# Changing a nanobody against a 2'-5' RNA ligase

The target, 2'-5' RNA ligase from Hymenobacter (possibly one domain of it): MNLYLVALLPPEPIRSEVWALKQEVHQRTGSRNAISLPAHITLVPPLRQPPAFDAAAAAALRAFAATQSACAIGLENFAWFQRRTLYVHVSRPAAVQELHNALYQWCATRLPVVPAPTRPFVPHVTLATRDLPPDMTAALHAEFQRRTYIASAIWHELVLFRHDGRNWQPRETLHLPFGIPTPE

The starting binder, a nanobody of 121 residues: QVQLVESGGGLVQAGGSLRLSCAASGRTFSIKYIGWFRQAPGKEREFVAVVAWDADITDYAHSVKGRFTISRDNAKNTVYLQMNSLKPEDTAVYYCAVKAKGSKTPYFDYWGQGTQVTVSS

Co-folded model of the target and the binder:
């Protein structure tokens, strides 16, 4: 059994900028689990599956990516889920919401072991989560409430990640195009 | 249905500038992306530039980055491509194109007729 995750990744400079924020929080707090992945929006949260899922998921996602276009995404400042998860807020979620919905419709027929979502999708870019020390959250909340980060870009990179027991590794990286016209 | 009318093409010397315009009409509320593609003789149509209709979020082909700027005027339902530092290899027919919200394909859905840009040495 392996863990798998499907994510949408930002282009540069956003990737490096958010990585620096992840590193800052790690260095100040010791929280480590958000630095095991680059900057990303999670589309399919960690899913435990047998090794045969590897090839099936890669093939299904390759076919899916060929039907999709890149996502215009805005990021704006910081927020918290339940004082445990610090994240960069997605201010323009419409394109990634469409991608998320299309992905789960695709999986319903082409990769049905992926369960349907049980909660509304709230796109976000995590900076720190479950291993954040509880005694540090109030200070971080007060600080990040006052900080600003504003960025926008078109995101092209859909990635299947596999957890190897230590780290998340990209198993399949797919490019979402702008729908280049088919030759006549 | 979205209709697209390009203008602003022509002949220009290398190093010169042109501004292309694309006027959109019809169901413009349905536009997700609007942008420019080009096709040189004997070559495949290629992406040039795009802007999200509802925001100033853009992307460019590597070959034009820093020289071309896409912008929009939503009051006029018009998108512009400012082309500076033009090179002979920029010679092509330039097409305006729209990708609609909710489209289930990767392709742009509506296309203009194209406008010729010719860059002489």
């Amino acid at each position: 059994m392996n863990l798998y995750l499907v994510a949408l990744l930002p282009p540069e400079p956003i990737r490096s900028e958010v990585w620096a924020l992840k590193q800052e929080v790690h260095q100040r707090t010791g929280s480590r689990n958000a630095i095991s992945l680059p900057a990303h929006i999670t589309l399919v949260p960690p899913l435990r599956q047998p090794p045969a899922f590897d090839a099936a998921a890669a093939a299904a996602l390759r076919a899916f990516a060929a039907t999709q276009s890149a996502c215009a995404i805005g990021l704006e400042n910081f927020a918290w889920f339940q004082r445990r998860t610090l994240y960069v807020h997605v201010s323009r979620p419409a394109a990634v919401q469409e991608l998320h919905n299309a992905l789960y419709q695709w999986c319903a027929t082409r990769l049905p072991v992926v369960p349907a979502p049980t909660r509304p999708f709230v796109p976000h870019v995590t900076l720190a989560t479950r291993d954040l020390p509880p005694d540090m959250t109030a200070a971080l909340h007060a600080e990040f409430q006052r900080r600003t980060y504003i960025a926008s870009a078109i995101w092209h990179e859909l990635v299947l990640f596999r957890h190897d027991g230590r780290n998340w590794q990209p198993r399949e990286t797919l490019h979402l195009p702008f729908g280049i016209p088919t030759p006549e | 249905q979205v209709q697209l009318v390009e203008s602003g093409g022509g002949l220009v010397q290398a190093g010169g500038s042109l501004r292309l315009s694309c006027a959109a009409s019809g169901r413009t509320f349905s536009i997700k992306y609007i942008g420019w593609f080009r096709q040189a003789p004997g070559k495949e149509r290629e992406f040039v530039a795009v802007v999200a209709w509802d925001a100033d979020i853009t992307d460019y082909a590597h070959s034009v980055k820093g020289r071309f700027t896409i912008s929009r005027d939503n009051a006029k339902n018009t998108v512009y491509l400012q082309m500076n530092s033009l090179k002979p290899e920029d010679t092509a027919v330039y097409y305006c194109a729209v990708k609609a919200k909710g489209s289930k394909t990767p392709y742009f859905d509506y296309w203009g007729q194209g406008t010729q840009v010719t860059v002489s040495s």

The site on the target combines a helix end and loop (A66 to A70), strand residues (A72 and S152 to I154), nearby R92, E98 and H156, and a loop near the end of the chain (P177 to P181). The binder's CDR1 and CDR2 loops meet the strands, while CDR3 reaches target A66 and G179. Its framework also touches target F178 and P181.

Numbering runs sequentially along each chain, without an antibody scheme. Every structure and outcome here is a computational prediction, and none comes from an experiment. Each step changes the best binder so far, called the template.

## Step 1: V to A at position 50, I to D at 57, Y to K at 107

Q: Do these changes damage binding to the target?

A: They do; predicted binding suffers badly. In the template, binder V50 rests on target F178, I57 covers the strands, and Y107 lies along target G179 to P181. The variant cannot be placed reliably. Putting charges against largely nonpolar surfaces may be costly, but no single change can be blamed. The template stays.

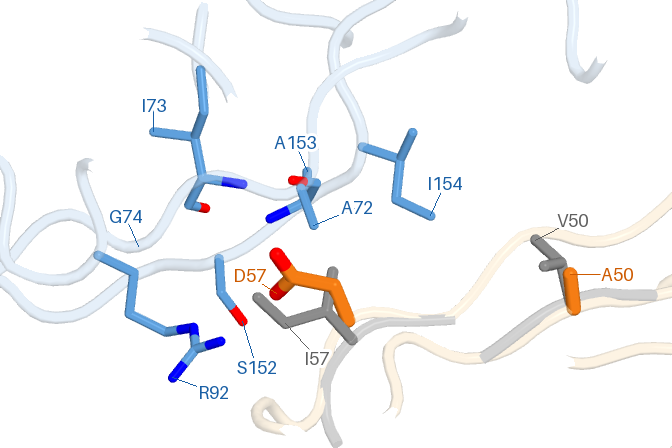
I to D at position 57 and V to A at 50, overlaid on the template's pose near target A72 and S152 to I154, with old side chains gray, new ones orange and target residues blue. Throughout, dashed lines are the polar contacts of just the one model drawn; some don't hold up in repeat predictions, and the text doesn't count them.

## Step 2: P to N at position 106

Q: Is this change bad news for binding?

A: No, the prediction is good news. Binder P106 touches target A66 and T67. Asparagine instead hydrogen bonds to the backbone of A66 and lies against Q68 and S69, keeping the backbone bond to target G179. Its amide can donate a hydrogen bond, which proline cannot, and this plausibly explains the gain. Binder F37 and R45 also pick up target I180. N106 joins the template.

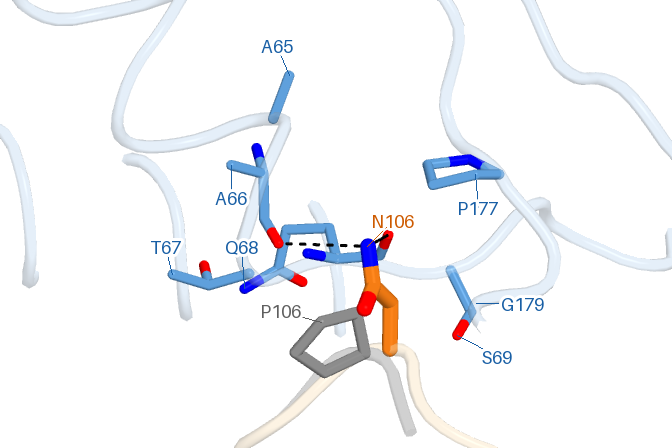
P to N at position 106, beside target A65 to S69, P177 and G179.

## Step 3: Y to F at position 33

Q: Does this variant retain, exceed or fall short of the template's binding?

A: It is predicted to fall short. Binder Y33 hydrogen bonds to the backbone of target A70 and A72 while touching A72 and F178. Phenylalanine lacks the hydroxyl and touches only I154 and F178. Here that packing apparently fails to repay the lost bonds, so Y33 stays.

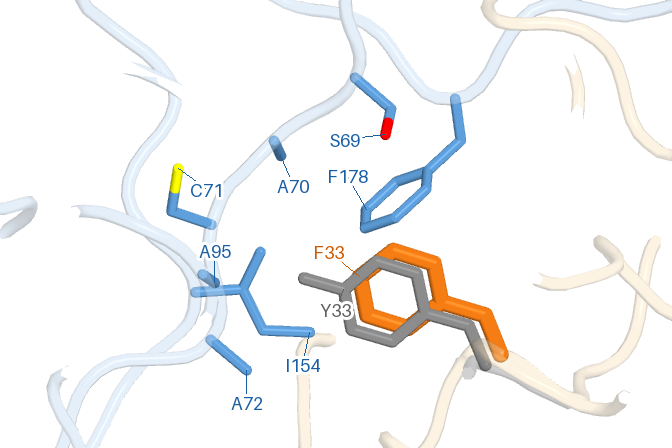
Y to F at position 33, among target A70, A72, I154 and F178.

## Step 4: A to S at position 52

Q: Does serine leave binding intact?

A: No, it impairs predicted binding. Both side chains only graze target A72, so the contacts do not explain the loss. The template keeps A52.

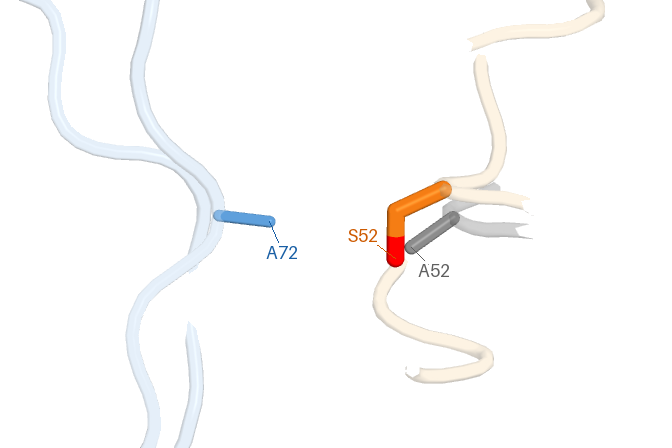
A to S at position 52, next to target A72.

## Step 5: I to S at position 57

Q: Does this change weaken binding?

A: Yes, modelled binding weakens sharply. Binder I57 sits on target A72, S152 and A153, whereas the serine variant has no dependable placement. A small polar side chain probably covers this patch poorly. I57 stays.

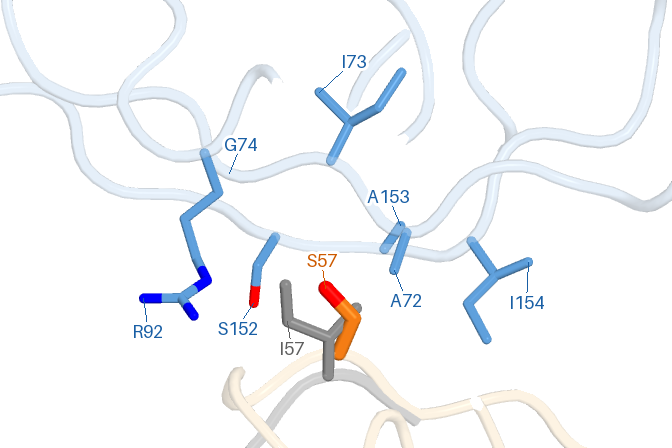
I to S at position 57, overlaid on the template's pose near target A72 and S152 to I154.

## Step 6: A to E at position 55, I to Q at 57, K to T at 104

Q: How do these changes alter the interaction with the target?

A: The computed interaction is greatly diminished. Beforehand, binder A55 touches target R92, I57 covers the strands, and K104 brushes target T67. Afterward, the binder's position is too uncertain to read contacts from. Step 5 makes the loss of isoleucine a suspect, though it is not isolated here. None is kept.

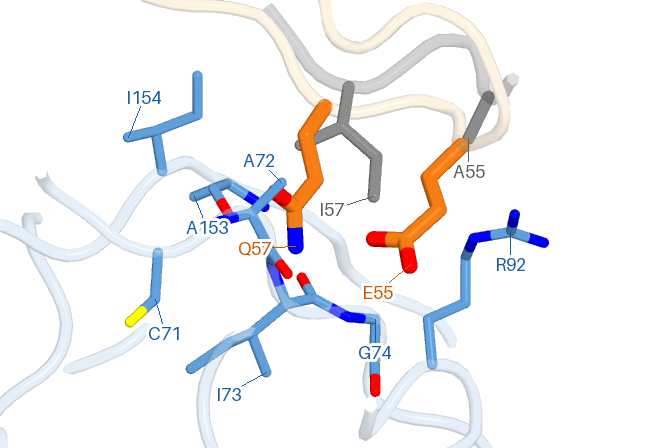
I to Q at position 57 and A to E at 55, overlaid on the template's pose near target A72, R92 and I154.

## Step 7: Y to L at position 107

Q: Does leucine here damage binding?

A: It doesn't; predicted binding improves. Like tyrosine, leucine lies along target G179, I180 and P181, so these contacts need no aromatic ring. Neighbouring binder N106 gains a backbone-to-backbone hydrogen bond with target T67, suggesting that the smaller nonpolar side chain lets CDR3 settle better. L107 is carried forward.

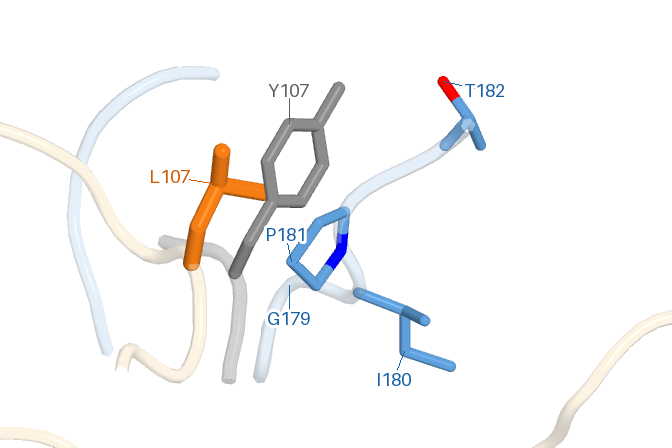
Y to L at position 107, alongside target G179 to T182.

## Step 8: F to G at position 108

Q: May I ask whether glycine is bad news for binding?

A: Yes, the prediction is very bad news. Binder F108 packs against target F178 and shares a backbone hydrogen bond with G179. Glycine makes no lasting contact, and binder N106 loses its bond to target T67 and its packing on Q68 and S69. Removing the ring and adding flexibility probably loosens the loop. F108 stays.

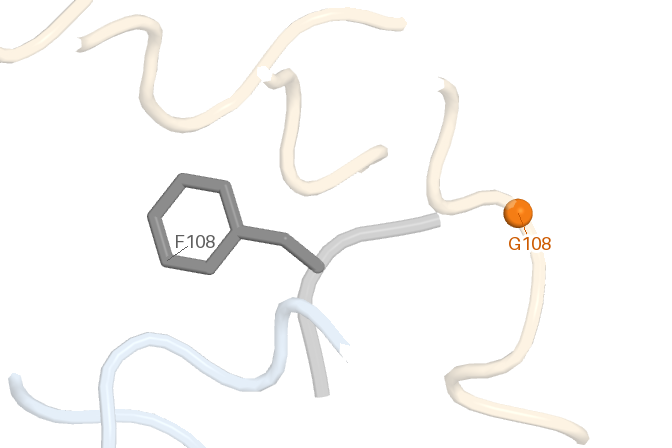
F to G at position 108, with the old binder overlaid on the new pose and no target residue near enough to draw.

## Step 9: N to I at position 106

Q: Does isoleucine match, beat or trail the template's binding?

A: It trails far behind in the prediction. Isoleucine touches target T67, Q68, P177 and G179 and keeps the backbone bond to G179, but the hydrogen bonds to A66 and T67 disappear. Nonpolar packing seems a poor substitute for a polar partner at this helix end. N106 stays.

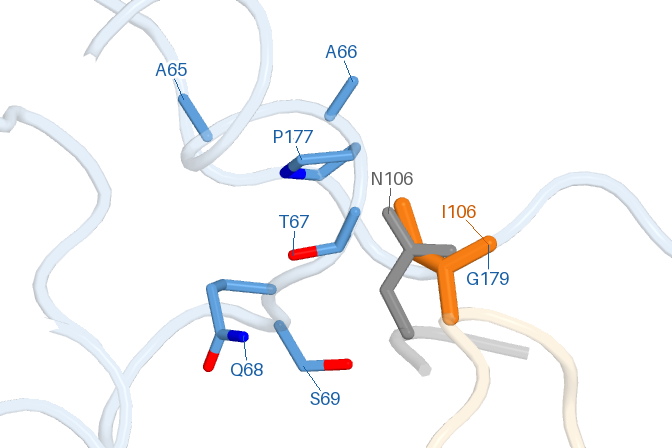
N to I at position 106, beside target A65 to S69, P177 and G179.

## Step 10: I to L at position 57

Q: Does this change leave binding intact?

A: No, it severely impairs modelled binding. Leucine still touches target A72, S152 and A153 and adds I154, while binder D59 moves from target I154 to F178. These contacts do not explain so large a loss. Isoleucine branches closer to the backbone, and that shape may matter here. I57 stays.

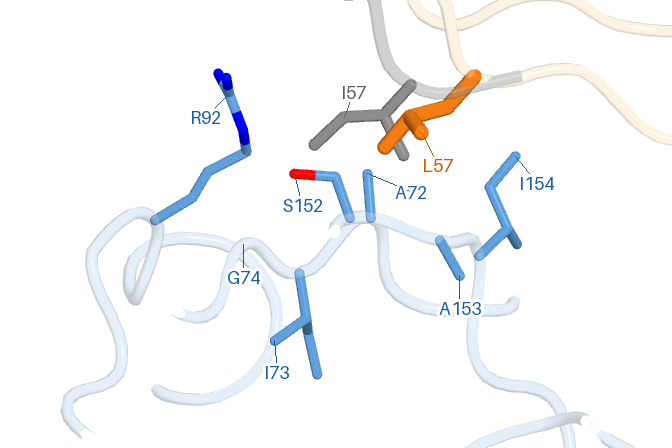
I to L at position 57, near target A72 to G74 and S152 to I154.

## Step 11: I to F at position 57, D to L at 59, N to H at 106

Q: Do these changes weaken binding?

A: Yes, predicted binding falls steeply. They replace binder I57 on the strands, D59 with its hydrogen bond to target H156, and N106 with its bonds at the helix end. No trustworthy arrangement emerges, so bulk and lost hydrogen bonds are only possible causes. The template is unchanged.

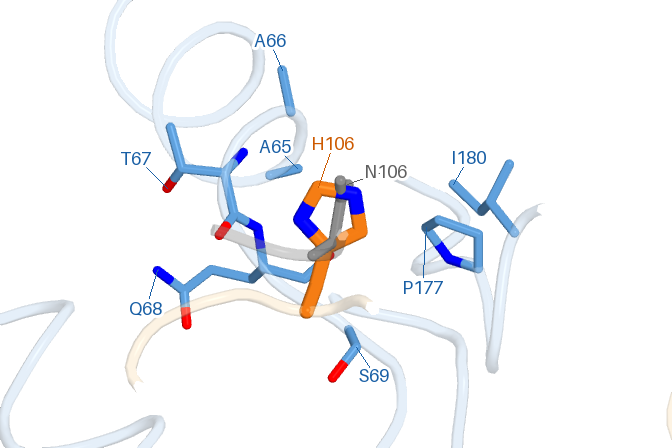
N to H at position 106, near target A65 to S69, P177 and I180.

## Step 12: I to L at position 57, K to F at 99, F to H at 108

Q: What do these changes do to the interaction?

A: The modelled interaction is much diminished. The binder shifts, with L57 adding target I154, position 99 moving from target S69 to F178 and G179, and position 108 leaving those two for I180 and T182. Binder K101 replaces K32 in the salt bridge to target E98. L57 is already costly alone, so the others' share is unknown. None is kept.

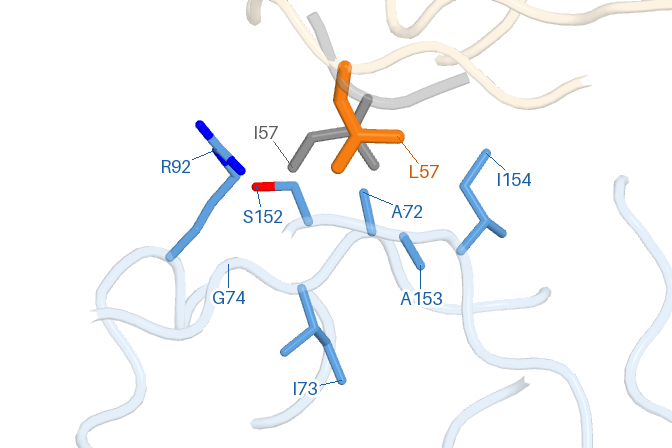
I to L at position 57, with target A72, R92 and S152 to I154.

## Step 13: N to K at position 106

Q: Does lysine damage binding to the target?

A: It does; computed binding suffers heavily. K106 touches target Q68 and bonds through its own backbone to S69 and G179, but loses the bonds to A66 and T67. As with isoleucine, those missing bonds are a likely cause, and polarity alone appears insufficient. N106 stays.

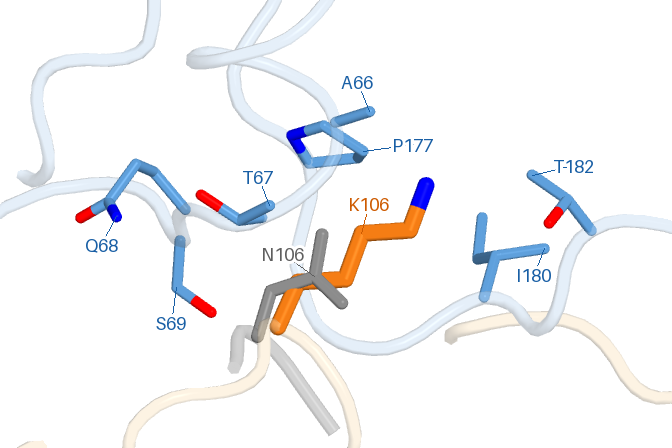
N to K at position 106, near target A66 to S69, P177 and I180.

## Step 14: D to E at position 54, D to T at 59, G to R at 102

Q: Are these changes bad news for binding?

A: Yes, predicted binding declines. The backbone of binder D54 hydrogen bonds to target R92, which E54 hardly reaches. T59 touches target I154 and F178 but lacks aspartate's bond to H156. Position 102 makes no persistent contact either way. Either lost bond could contribute, and the template stays.

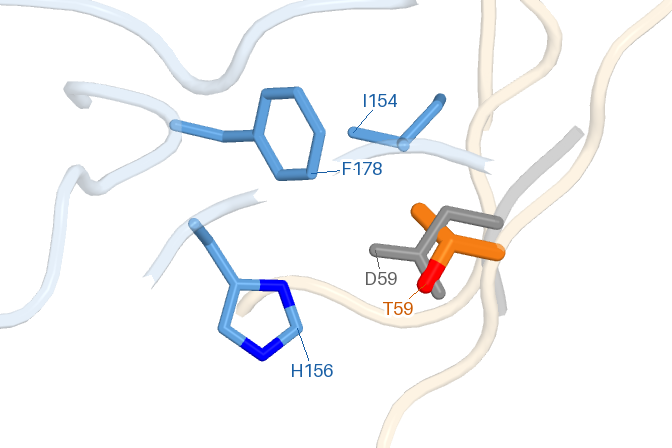
D to T at position 59, beside target I154, H156 and F178.

## Step 15: Y to F at position 33

Q: On the current template, does this variant retain, exceed or fall short of its binding?

A: It is predicted to exceed it. As in step 3, phenylalanine gives up the bonds to target A70 and A72 and sits against I154 and F178. This time binder D59 gains target F178 and N106 gains target P177, while K99 leaves target S69. The two templates differ only at position 107, so the effect appears to depend on that residue, though the contacts do not show how. F33 is adopted.

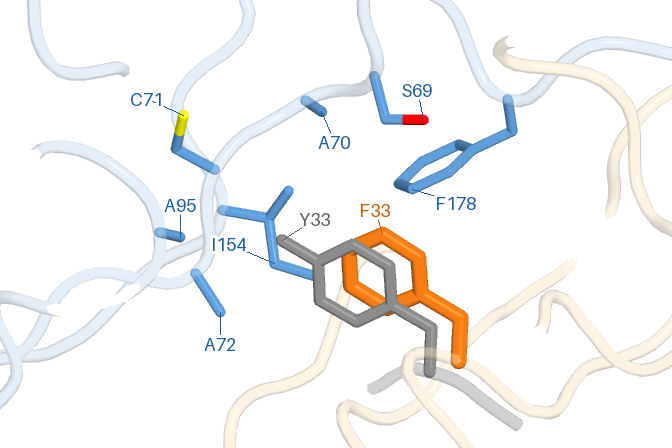
Y to F at position 33, surrounded by target S69 to A72, I154 and F178.

## Step 16: A to D at position 52, A to T at 55, D to G at 56

Q: Do these changes leave binding intact?

A: Yes, and they improve it in the prediction. Binder D52 rests against target A72, which alanine only skims. T55 keeps the contact with target R92, and G56 gives up a faint touch on target S152. CDR2 may fit better as a whole, but no single change earns the credit. All three are kept.

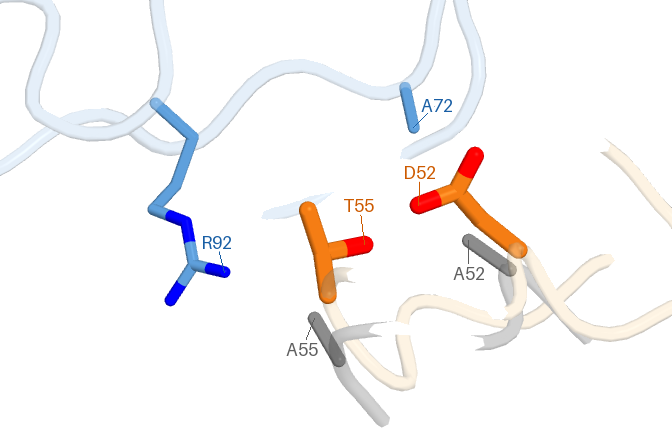
A to T at position 55 and A to D at 52, beside target A72 and R92.

## What this target wants from a binder

The best design overall comes from step 16: QVQLVESGGGLVQAGGSLRLSCAASGRTFSIKFIGWFRQAPGKEREFVAVVDWDTGITDYAHSVKGRFTISRDNAKNTVYLQMNSLKPEDTAVYYCAVKAKGSKTNLFDYWGQGTQVTVSS

It differs from the start by F33, D52, T55, G56, N106 and L107. Its predicted binding is far better, and its interface is modelled with confidence.

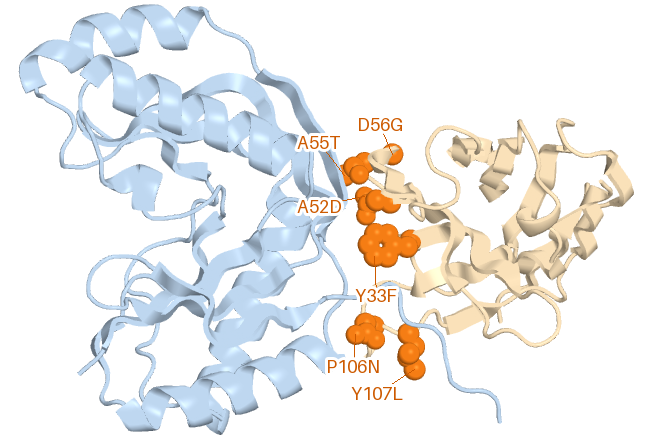
The whole final complex, with the target pale blue, the binder pale orange and side chains that differ from the start as orange spheres.

The predictions favor nonpolar cover for target F178 to P181. Binder F33, F47, V50 and F108 gather around F178, while F37, R45, L107 and W111 meet I180. Position 108 does far better with phenylalanine than glycine, and 107 prefers leucine to tyrosine. At 33, phenylalanine helps only in the template carrying L107, so a rejected change can deserve another try.

On the target's strands, the predictions favor isoleucine at binder position 57. Every variant replacing it fares far worse, even with leucine alone. Nearby, D52, T55 and G56 are supported as a set. D59 and its bond to target H156 look worth keeping, though that position is never changed alone.

At the target's helix end, they favor asparagine at binder position 106, a short amide that can bond to the backbone. Proline, isoleucine and lysine all do worse there. The changes they discourage most are replacing I57, stripping the ring from F108, and trading the hydrogen bonds of N106 for nonpolar packing or a long, charged side chain.